Changing an antibody Fv against a Bradyrhizobium regulator

The starting design was an antibody Fv modelled against a helix-turn-helix transcriptional regulator from Bradyrhizobium, possibly a single domain of that protein. All structures and effects on binding described here were computed, and none was measured.

Target: MVAARLETLKSDILAQLDSPALSLTVLSAAHRVSPRTIQLLFEQAGITYSGFVLEQHLLRAERLLRNPAVRTRKIIEIAHLAGFHDVSYFHRAFRRRFGQTPDDVRKLSGESR

Starting design: VH: QVQLVQSGAEVKKPGSSVKVSCKASGGTFRNYAYSWVRQAPGQGLEWMGWIIPIYGTTFYAQKFQGRVIITADESSNTAYMELNSLKSEDTAVYYCAKEMEPSTYEYPNPLSFALDIWGQGTMVTVSS VL: DIVLTQTPLSLPVSLGDQASISCRSSQSLVDRSGNTDLHWYLQKPGQSPKLLIYKVSNRASGVPDRFSGSGSGTDFTLKISRVEAEDLGVYFCSQDKQTPPITFGAGTKLELK

Here is the predicted structure of the unmutated complex.
Amino acid sequence: MVAARLETLKSDILAQLDSPALSLTVLSAAHRVSPRTIQLLFEQAGITYSGFVLEQHLLRAERLLRNPAVRTRKIIEIAHLAGFHDVSYFHRAFRRRFGQTPDDVRKLSGESR
Amino acid sequence: QVQLVQSGAEVKKPGSSVKVSCKASGGTFRNYAYSWVRQAPGQGLEWMGWIIPIYGTTFYAQKFQGRVIITADESSNTAYMELNSLKSEDTAVYYCAKEMEPSTYEYPNPLSFALDIWGQGTMVTVSS
Amino acid sequence: DIVLTQTPLSLPVSLGDQASISCRSSQSLVDRSGNTDLHWYLQKPGQSPKLLIYKVSNRASGVPDRFSGSGSGTDFTLKISRVEAEDLGVYFCSQDKQTPPITFGAGTKLELK
């Protein structure tokens, strides 16, 4: 029951990941649970709502940085394509998550396997 | 209310290694960065590195690169710091510290690496 | 690397005095979003450091309002309006603008005259 509710929330978040309207308030209304209940559901899985959303955007950024078709674009453009509105936030979040800068990830991908 | 409890004091000989533990309780362990910070007697604070347990992602300060290994065990909510090739200048209190909880749970939350919860410290003495 | 320089290194006071501690950064700590990642810690004798102020001016939970932080760019100040015995110890500033690493100032010892 708790696991099924969390997976339903995750699916809904993924479906609207790029919506500027995505928020705990919108999810709370749509799923008829409080914002605190949403946080508790994520906490039982050892994560947070905001952490889950951020991870999805970061994984998209990593995929873009490794993609030869887009890797010549500026980092700010790649950040925007991944759904980040603030490039400074993107750099901090990316380094925290991957231990490398976006340019480092791009450079290693260009060196091939 | 997160608490960080560290392993006890250690006396080591030069050239040996030490592994200090940091057990987290009372909150979510895996999704936060846990830093190791040391303080030599009468000296200031020196950041050594961190780990984010859910990803296993580590980052080490340049000074300690190659000598420090930071790990985490999610099953026991415990982070570890191992320092190899010990020298007398490694005599210090070693702290673990957790990054600050966000002020909001809404996305995007402001990132801050302020260290709001600290362990009690572990004295490591390196002497011949 | 960003260097933090604290002055003074030792600050003798009488109880009830106003105290002011400076932290100067070798480069601006303001990011493109206007965030400034400068923090203050107090380490009382025989204790672990404790977070006092985060992001220049925000008091951590349980920190009395006699503590205030201010500053911008490269120059930051921690003020104590009326020093109490429990305020004695060593004050550290820290920064995490280029995350990681985190760096600390050398400390300012607040001690009785």
């Amino acid at each position: 029951m708790v696991a099924a509710r969390l997976e339903t929330l995750k699916s809904d978040i993924l479906a609207q990941l790029d919506s500027p309207a995505l928020s705990l308030t919108v999810l709370s209304a749509a799923h008829r649970v409080s914002p605190r209940t949403i946080q508790l559901l994520f906490e039982q899985a050892g994560i947070t709502y905001s952490g889950f959303v951020l991870e999805q955007h970061l994984l998209r950024a990593e995929r873009l940085l490794r993609n030869p078709a887009v890797r010549t674009r500026k980092i700010i453009e790649i950040a925007h394509l991944a759904g980040f509105h603030d490039v400074s936030y993107f750099h901090r979040a990316f380094r925290r998550r991957f231990g490398q800068t976006p340019d480092d990830v791009r450079k290693l991908s260009g060196e091939s396997r | 209310q997160v608490q960080l409890v560290q392993s006890g004091a250690e006396v080591k000989k030069p050239g040996s290694s030490v592994k200090v533990s940091c057990k987290a309780s009372g909150g979510t362990f895996r999704n936060y960065a846990y830093s190791w910070v040391r303080q030599a007697p009468g000296q200031g604070l020196e950041w050594m590195g961190w780990i984010i347990p859910i990803y296993g992602t580590t980052f080490y300060a340049q000074k300690f690169q190659g000598r420090v290994i930071i790990t985490a065990d999610e099953s026991s909510n415990t982070a570890y710091m191992e320092l190899n090739s010990l020298k007398s200048e490694d005599t210090a209190v070693y702290y673990c510290a957790k990054e600050m909880e966000p002020s909001t749970y809404e996305y995007p939350n402001p990132l801050s690496f302020a260290l709001d919860i600290w362990g009690q410290g572990t004295m490591v003495t390196v002497s011949s | 690397d960003i260097v933090l320089t604290q002055t003074p290194l030792s600050l003798p006071v009488s109880l009830g005095d106003q105290a002011s501690i400076s932290c100067r950064s070798s480069q601006s700590l303001v990011d493109r979003s206007g965030n400034t990642d400068l923090h203050w810690y107090l380490q009382k004798p025989g204790q672990s450091p404790k977070l006092l102020i985060y992001k220049v001016s925000n008091r951590a939970s349980g920190v009395p309002d006699r503590f205030s932080g201010s500053g911008s760019g490269t120059d930051f100040t921690l003020k104590i309006s009326r020093v109490e015995a429990e305020d004695l110890g060593v004050y550290f500033c820290s920064q995490d603008k280029q995350t990681p690493p985190i760096t600390f100032g050398a400390g300012t010892k607040l001690e009785l005259k």

Antibody residues are marked HC (heavy chain) or LC (light chain) and numbered sequentially along each chain, without an antibody numbering scheme. Unmarked residues belong to the target.

The Fv sat across an arginine-rich helix. HC W50, HC I52 and HC F113 packed against R96, which formed a salt bridge with HC E99, while LC D37 and LC D96 paired with R92. CDR-H3 stretched from Y89 past L54 to L24, and CDR-H1 lay beside A45 and G46.

The first round combined HC Y32->L in CDR-H1 with HC I52->K and HC I54->F in CDR-H2. The tyrosine had grazed T48 and R96, HC I52 had packed on R96, and HC I54 had brushed I47. The variant was predicted to be strongly destabilizing for binding. The phenylalanine packed on I47, but neither the leucine nor the lysine held a steady contact. A positive lysine was probably a poor neighbor for R96.

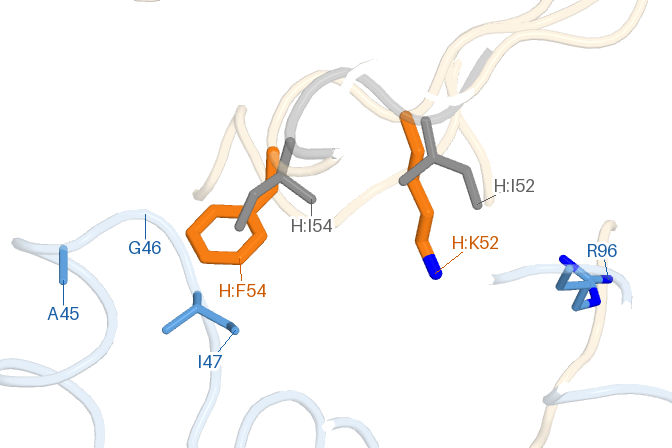
HC I54->F and HC I52->K near A45, G46, I47 and R96, with old side chains gray, new ones orange and target residues blue. Each close-up shows one of several predicted models, with close polar atoms joined by dashes; a bond that most other predictions lack is treated as absent in the text.

The next round tried HC Y55->F and HC E106->K. In CDR-H2, the tyrosine had hydrogen-bonded to E55 and packed on it and R97; in CDR-H3, the glutamate had rested on S23 and L24, bonding to the L24 backbone. When introduced together, the changes greatly impaired predicted binding. No reliable pose emerged, so the lost hydroxyl and the reversed charge could not be judged separately.

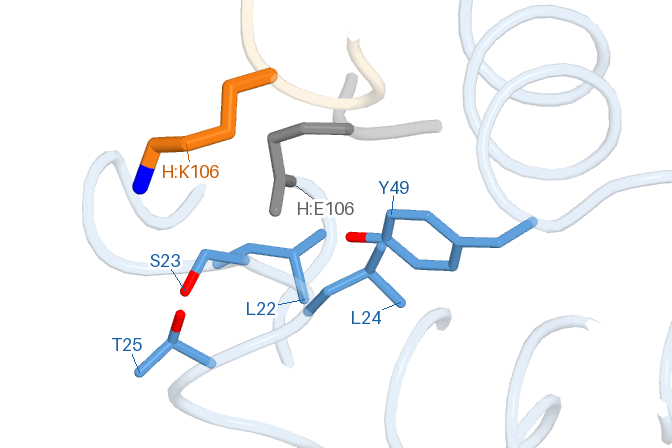
HC E106->K beside S23, L24 and T25, with the variant laid onto the earlier pose.

HC T57->L and HC Y107->L then came with LC T99->R in CDR-L3. HC T57 had bonded to the R97 backbone and packed on R97 and F98, HC Y107 had covered S50, V53, L54 and H57, and LC T99 had skimmed R92 and R95. Against the starting design, this variant lost heavily on predicted affinity. Its placement was uncertain. Leucine may have covered too little of the tyrosine's patch, and the added arginine risked repulsion.

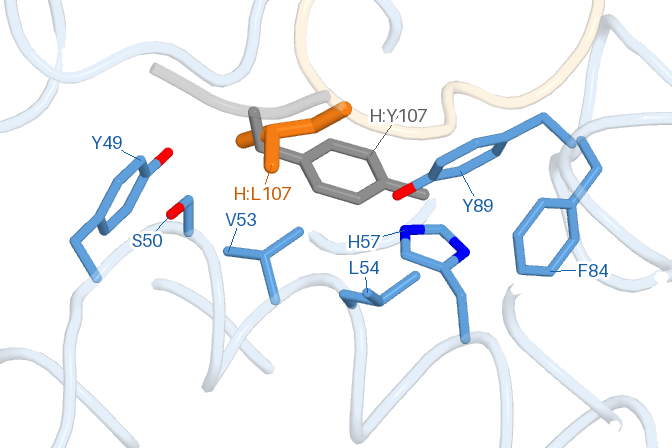
HC Y107->L among S50, V53, L54 and H57.

Another round paired HC T57->L with HC Y107->M, replacing the same residues, and added LC D31->L in CDR-L1, where the aspartate had lightly touched S88 and R92. Introducing these changes sharply lowered the computed affinity. Again the model found no dependable pose. Flexible methionine may have been no substitute for a flat ring, although the repeated HC T57->L was also a suspect.

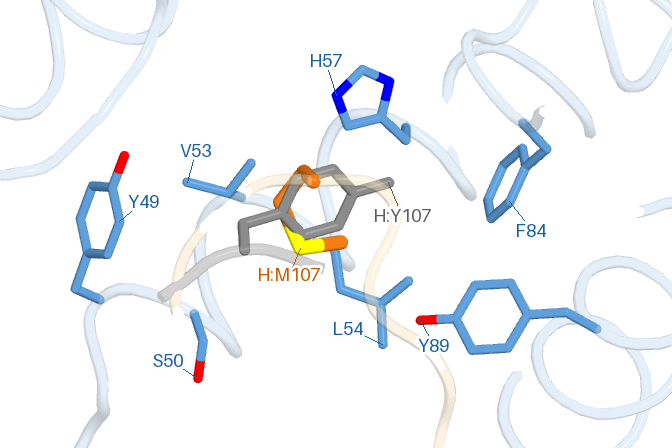
HC Y107->M with S50, V53, L54 and H57.

HC I52->Y, HC Y105->H and LC D37->G followed. The old residues had, respectively, packed on R96, packed on Q39 from CDR-H3, and formed a salt bridge with R92 from CDR-L1. According to the model, the combination likely diminished binding severely. The complex could not be placed with confidence. Glycine removed a charge partner of R92, a plausible cost that this round did not isolate.

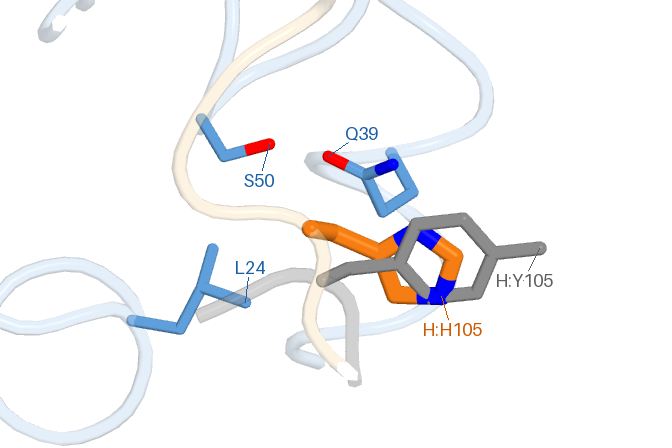
HC Y105->H near L24, Q39 and S50, with the variant laid onto the earlier pose.

The next changes were HC N31->Q in CDR-H1 and HC W50->Y in CDR-H2. The asparagine had bonded to R96 through its own backbone, and the tryptophan had packed against that arginine. The pair was predicted to be stabilizing for binding, and the variant became the best design so far. Glutamine kept the backbone bond, packed on I47 and G51, and hydrogen-bonded to T48, including its backbone. The tyrosine bonded to the R96 backbone, and LC T99 gained a bond to R92. A longer amide and a new hydroxyl probably reached polar groups that had gone unused, though their shares were unknown.

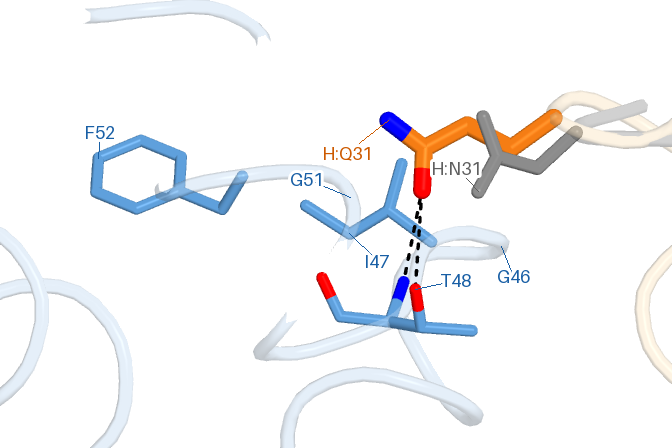
HC N31->Q beside I47, T48 and G51.

With both changes carried forward, a round tested HC R30->V, HC I52->L and LC R32->I. HC R30, in CDR-H1, had bonded to the A45 backbone and packed on G46; HC I52 had rested on R96; and LC R32, in CDR-L1, had grazed V87 and S88. In this binder, the changes impaired predicted binding. Leucine still met R96, isoleucine brushed S88 and valine met G46, but the A45 bond vanished, plausibly because valine has no side-chain donor. Contacts from HC Q31 to G51 and LC T99 to R92 also disappeared.

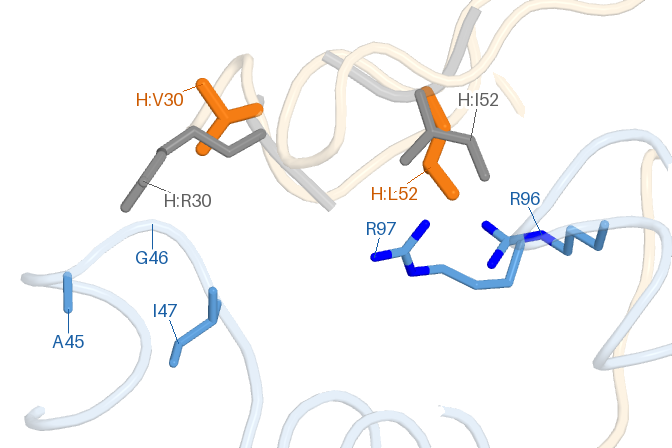
HC R30->V and HC I52->L near A45, G46 and R96.

HC T57->Q was then combined with LC P100->T. The threonine had bonded to the R97 backbone and packed on R97 and F98, while the CDR-L3 proline had packed on R95 and bonded to it through the main chain. Against the best design so far, the variant roughly tied on predicted affinity and was not kept. Glutamine retained the packing without the bond. The new threonine retained the main-chain bond, and LC T99 took over packing on R95. HC L111 and LC T99 lost bonds to R92, yet this edge of the interface seemed to tolerate some rearrangement.

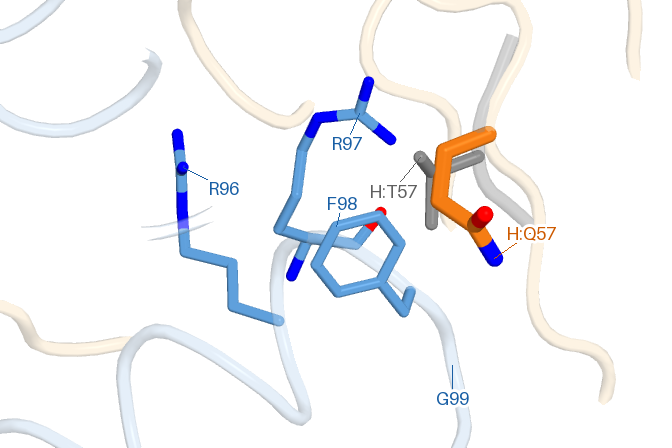
HC T57->Q beside R97, F98 and G99.

A further round made HC A33->L, HC L111->P and LC K97->L. The CDR-H1 alanine had only brushed R96. HC L111, in CDR-H3, had packed on Y89, R92 and A93, and both it and LC K97, in CDR-L3, had bonded to R92 through their backbones. Introducing the changes greatly lowered predicted affinity. HC L33 packed on R96 and proline kept the old contacts, but LC L97 only skimmed R92. Farther along CDR-H3, HC E106 left L24 and HC Y107 left S50, suggesting that the loop had shifted, perhaps under proline's constraint.

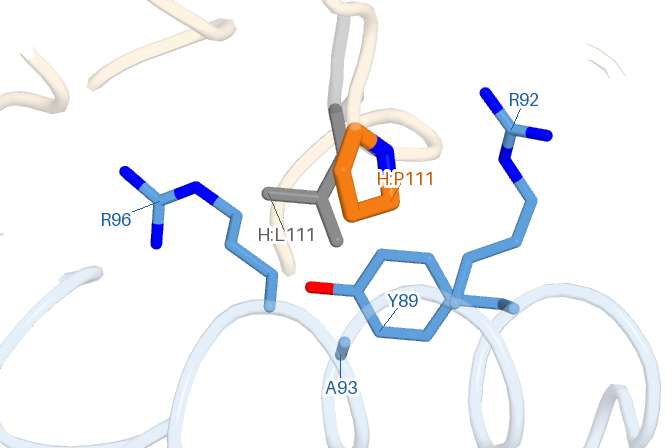
HC L111->P among Y89, R92, A93 and R96.

HC F59->N, HC L111->Y and LC S33->Y came next. The phenylalanine, in CDR-H2, had packed on G99, the leucine on Y89, R92 and A93, and the serine, in CDR-L1, had hydrogen-bonded to D86. The model indicated that binding was likely much diminished. Asparagine scarcely reached G99, and LC Y33 lay on V87, S88 and H91. HC Y111 met L54, Y89 and R96 but gave up R92 and A93, as though the ring were too large for the leucine's place.

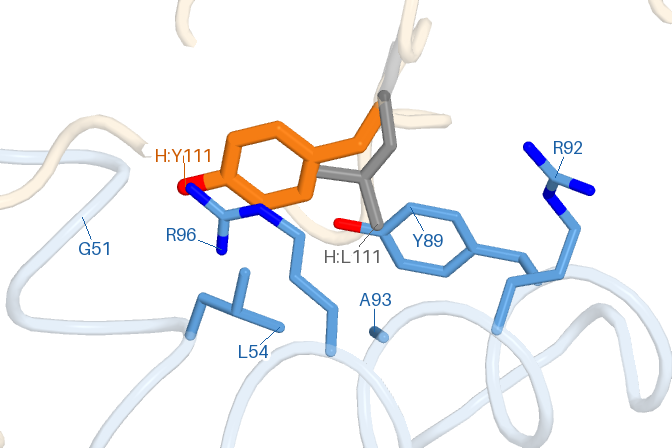
HC L111->Y with L54, Y89, R92, A93 and R96.

The following round brought HC T57->H, HC E106->M and HC F113->Y. The old residues had engaged R97 and F98, S23 and L24, and, from CDR-H3, R96. The predicted effect was strongly destabilizing for binding. With no trustworthy pose, the contacts offered no explanation.

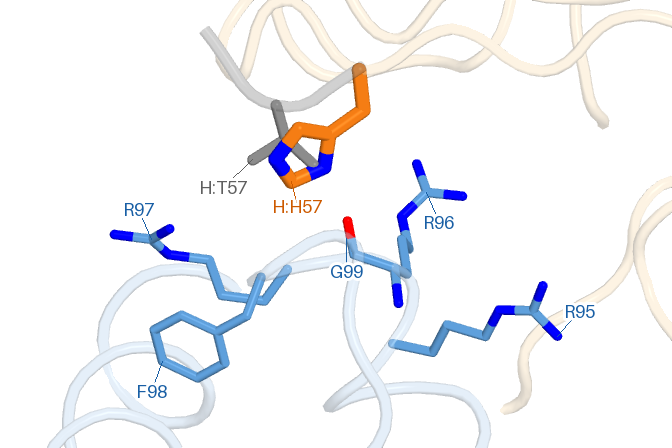
HC T57->H near R96, R97 and F98.

HC L111->V was then tried with LC S33->P and LC K97->R. The leucine had sat against Y89, R92 and A93, the serine had bonded to D86, and the lysine's backbone to R92. When introduced into this binder, the changes improved predicted binding, giving a new best design so far. Valine kept the leucine's contacts and added R96. Proline made no steady contact, but its neighbors formed salt bridges, LC D31 with R92 and LC R32 with D86, perhaps because it stiffened CDR-L1 in a useful shape. LC R97 kept the backbone bond despite bringing a like charge near R92, and HC Y55 lost its bond to E55. The gain belonged to the changes as a set.

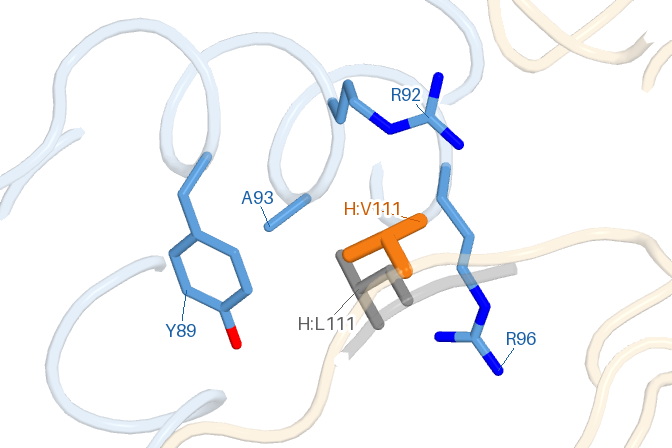
HC L111->V against Y89, R92, A93 and R96.

On that new background, HC E99->Y and LC R32->V replaced the CDR-H3 residue that paired with R96 and the CDR-L1 residue that paired with D86. Against the best design so far, the variant lost by a wide margin on computed affinity. No convincing pose was found. Neither replacement could form a salt bridge, which suggested that at least one of these charge pairs mattered.

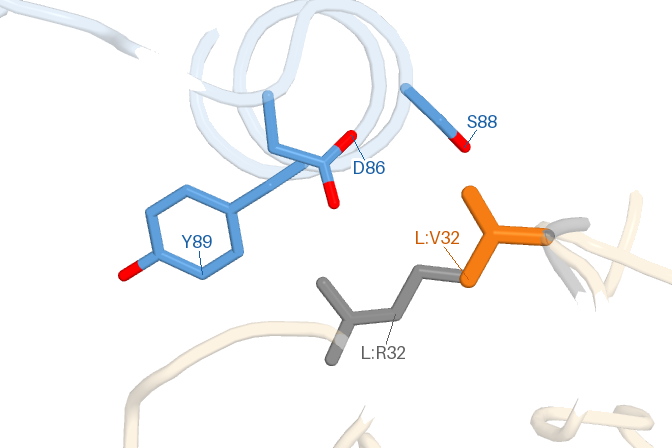
LC R32->V near D86, S88 and Y89, with the variant laid onto the earlier pose.

Another round made HC Q31->K, HC I52->W and HC E106->N. The glutamine had engaged I47, T48, G51 and R96, the isoleucine R96, and the glutamate S23 and L24. Introducing them lowered predicted affinity steeply. The pose was unresolved, but lysine lacks the amide's ability to both donate and accept hydrogen bonds, and tryptophan may have crowded R96.

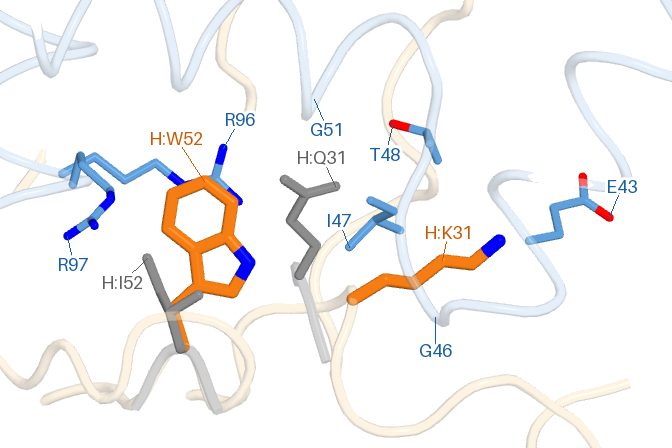
HC Q31->K and HC I52->W near I47, T48, G51 and R96.

HC R30->S and HC A33->P both altered CDR-H1, where the arginine had bonded to the A45 backbone and packed on G46, and the alanine had grazed R96. By the model's account, they likely diminished binding. Serine still met G46 and proline packed on R96, but the A45 bond was lost, as was the backbone bond from HC Q31 to R96. Like valine earlier, serine probably lacked the arginine's reach.

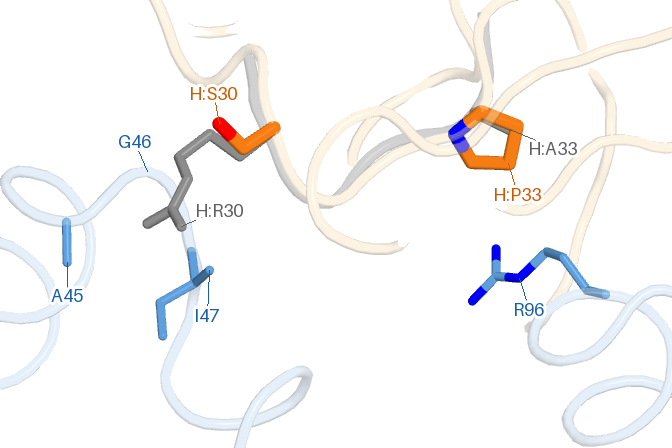
HC R30->S and HC A33->P near A45, G46 and R96.

HC Y107->D and HC F113->E put acids into CDR-H3 in place of rings that had packed on the patch around L54 and on R96. The variant was predicted to be highly destabilizing for binding. Aspartate held no steady contact, glutamate hardly reached R96, and HC E106 came away from L24. Negative charge apparently could not replace aromatic packing, even beside an arginine.

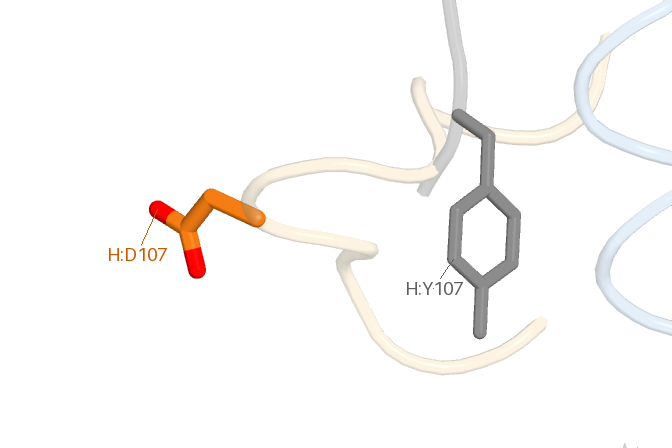
HC Y107->D, with the old binder laid onto the new pose and no target residue near enough to draw.

HC Q31->R, HC Y55->N and HC Y107->I replaced residues that had engaged the region around T48, the pair E55 and R97, and the patch around L54. Together they severely impaired predicted binding. The Fv adopted a different pose, with the arginine on A21, the asparagine on A29 and the isoleucine just brushing L54 and F84. Losing these anchors together probably left too little to hold the original orientation.

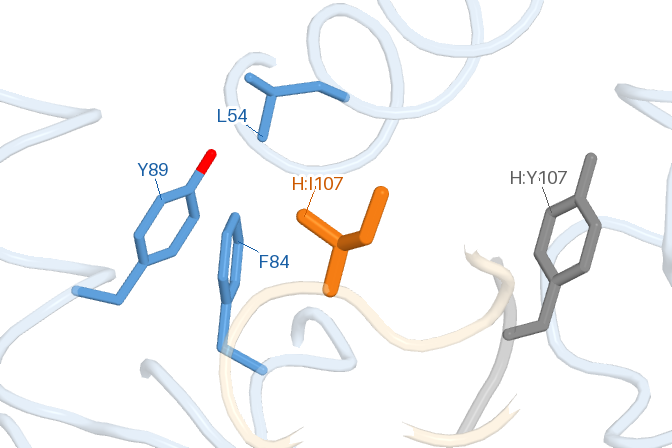
HC Y107->I near L54, F84 and Y89, with the old binder laid onto the new pose.

The best design overall carried HC N31->Q, HC W50->Y, HC L111->V, LC S33->P and LC K97->R. Its interface was modelled with confidence, and its predicted binding was far better than that of the starting design.

Final design: VH: QVQLVQSGAEVKKPGSSVKVSCKASGGTFRQYAYSWVRQAPGQGLEWMGYIIPIYGTTFYAQKFQGRVIITADESSNTAYMELNSLKSEDTAVYYCAKEMEPSTYEYPNPVSFALDIWGQGTMVTVSS VL: DIVLTQTPLSLPVSLGDQASISCRSSQSLVDRPGNTDLHWYLQKPGQSPKLLIYKVSNRASGVPDRFSGSGSGTDFTLKISRVEAEDLGVYFCSQDRQTPPITFGAGTKLELK

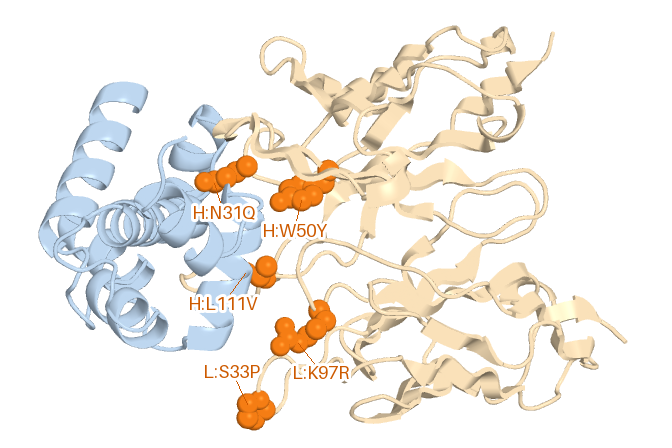
The whole final complex, with the target pale blue, the binder pale orange and side chains that differ from the start as orange spheres.

The predictions favored a binder that surrounded R92 and R96 with both charge partners and packing. Acids at LC 31, LC 37 and LC 96 met R92, and one at HC 99 met R96, supported by isoleucine at HC 52, phenylalanine at HC 113 and a tyrosine at HC 50 bonding to the backbone. Arginine at LC 32 answered D86. Compact valine at HC 111 suited the surface by Y89 and A93, and tyrosine at HC 107 covered the patch around L54. Long polar side chains, arginine at HC 30 and glutamine at HC 31, reached the stretch from A45 to G51.

The predictions disfavored variants that removed these salt bridges, shortened HC 30, put a positive charge at HC 31, placed tyrosine or proline at HC 111, or replaced HC I52, HC E106 or HC Y107. Because every change was tested in company, these preferences were firmer for the combinations than for any single residue.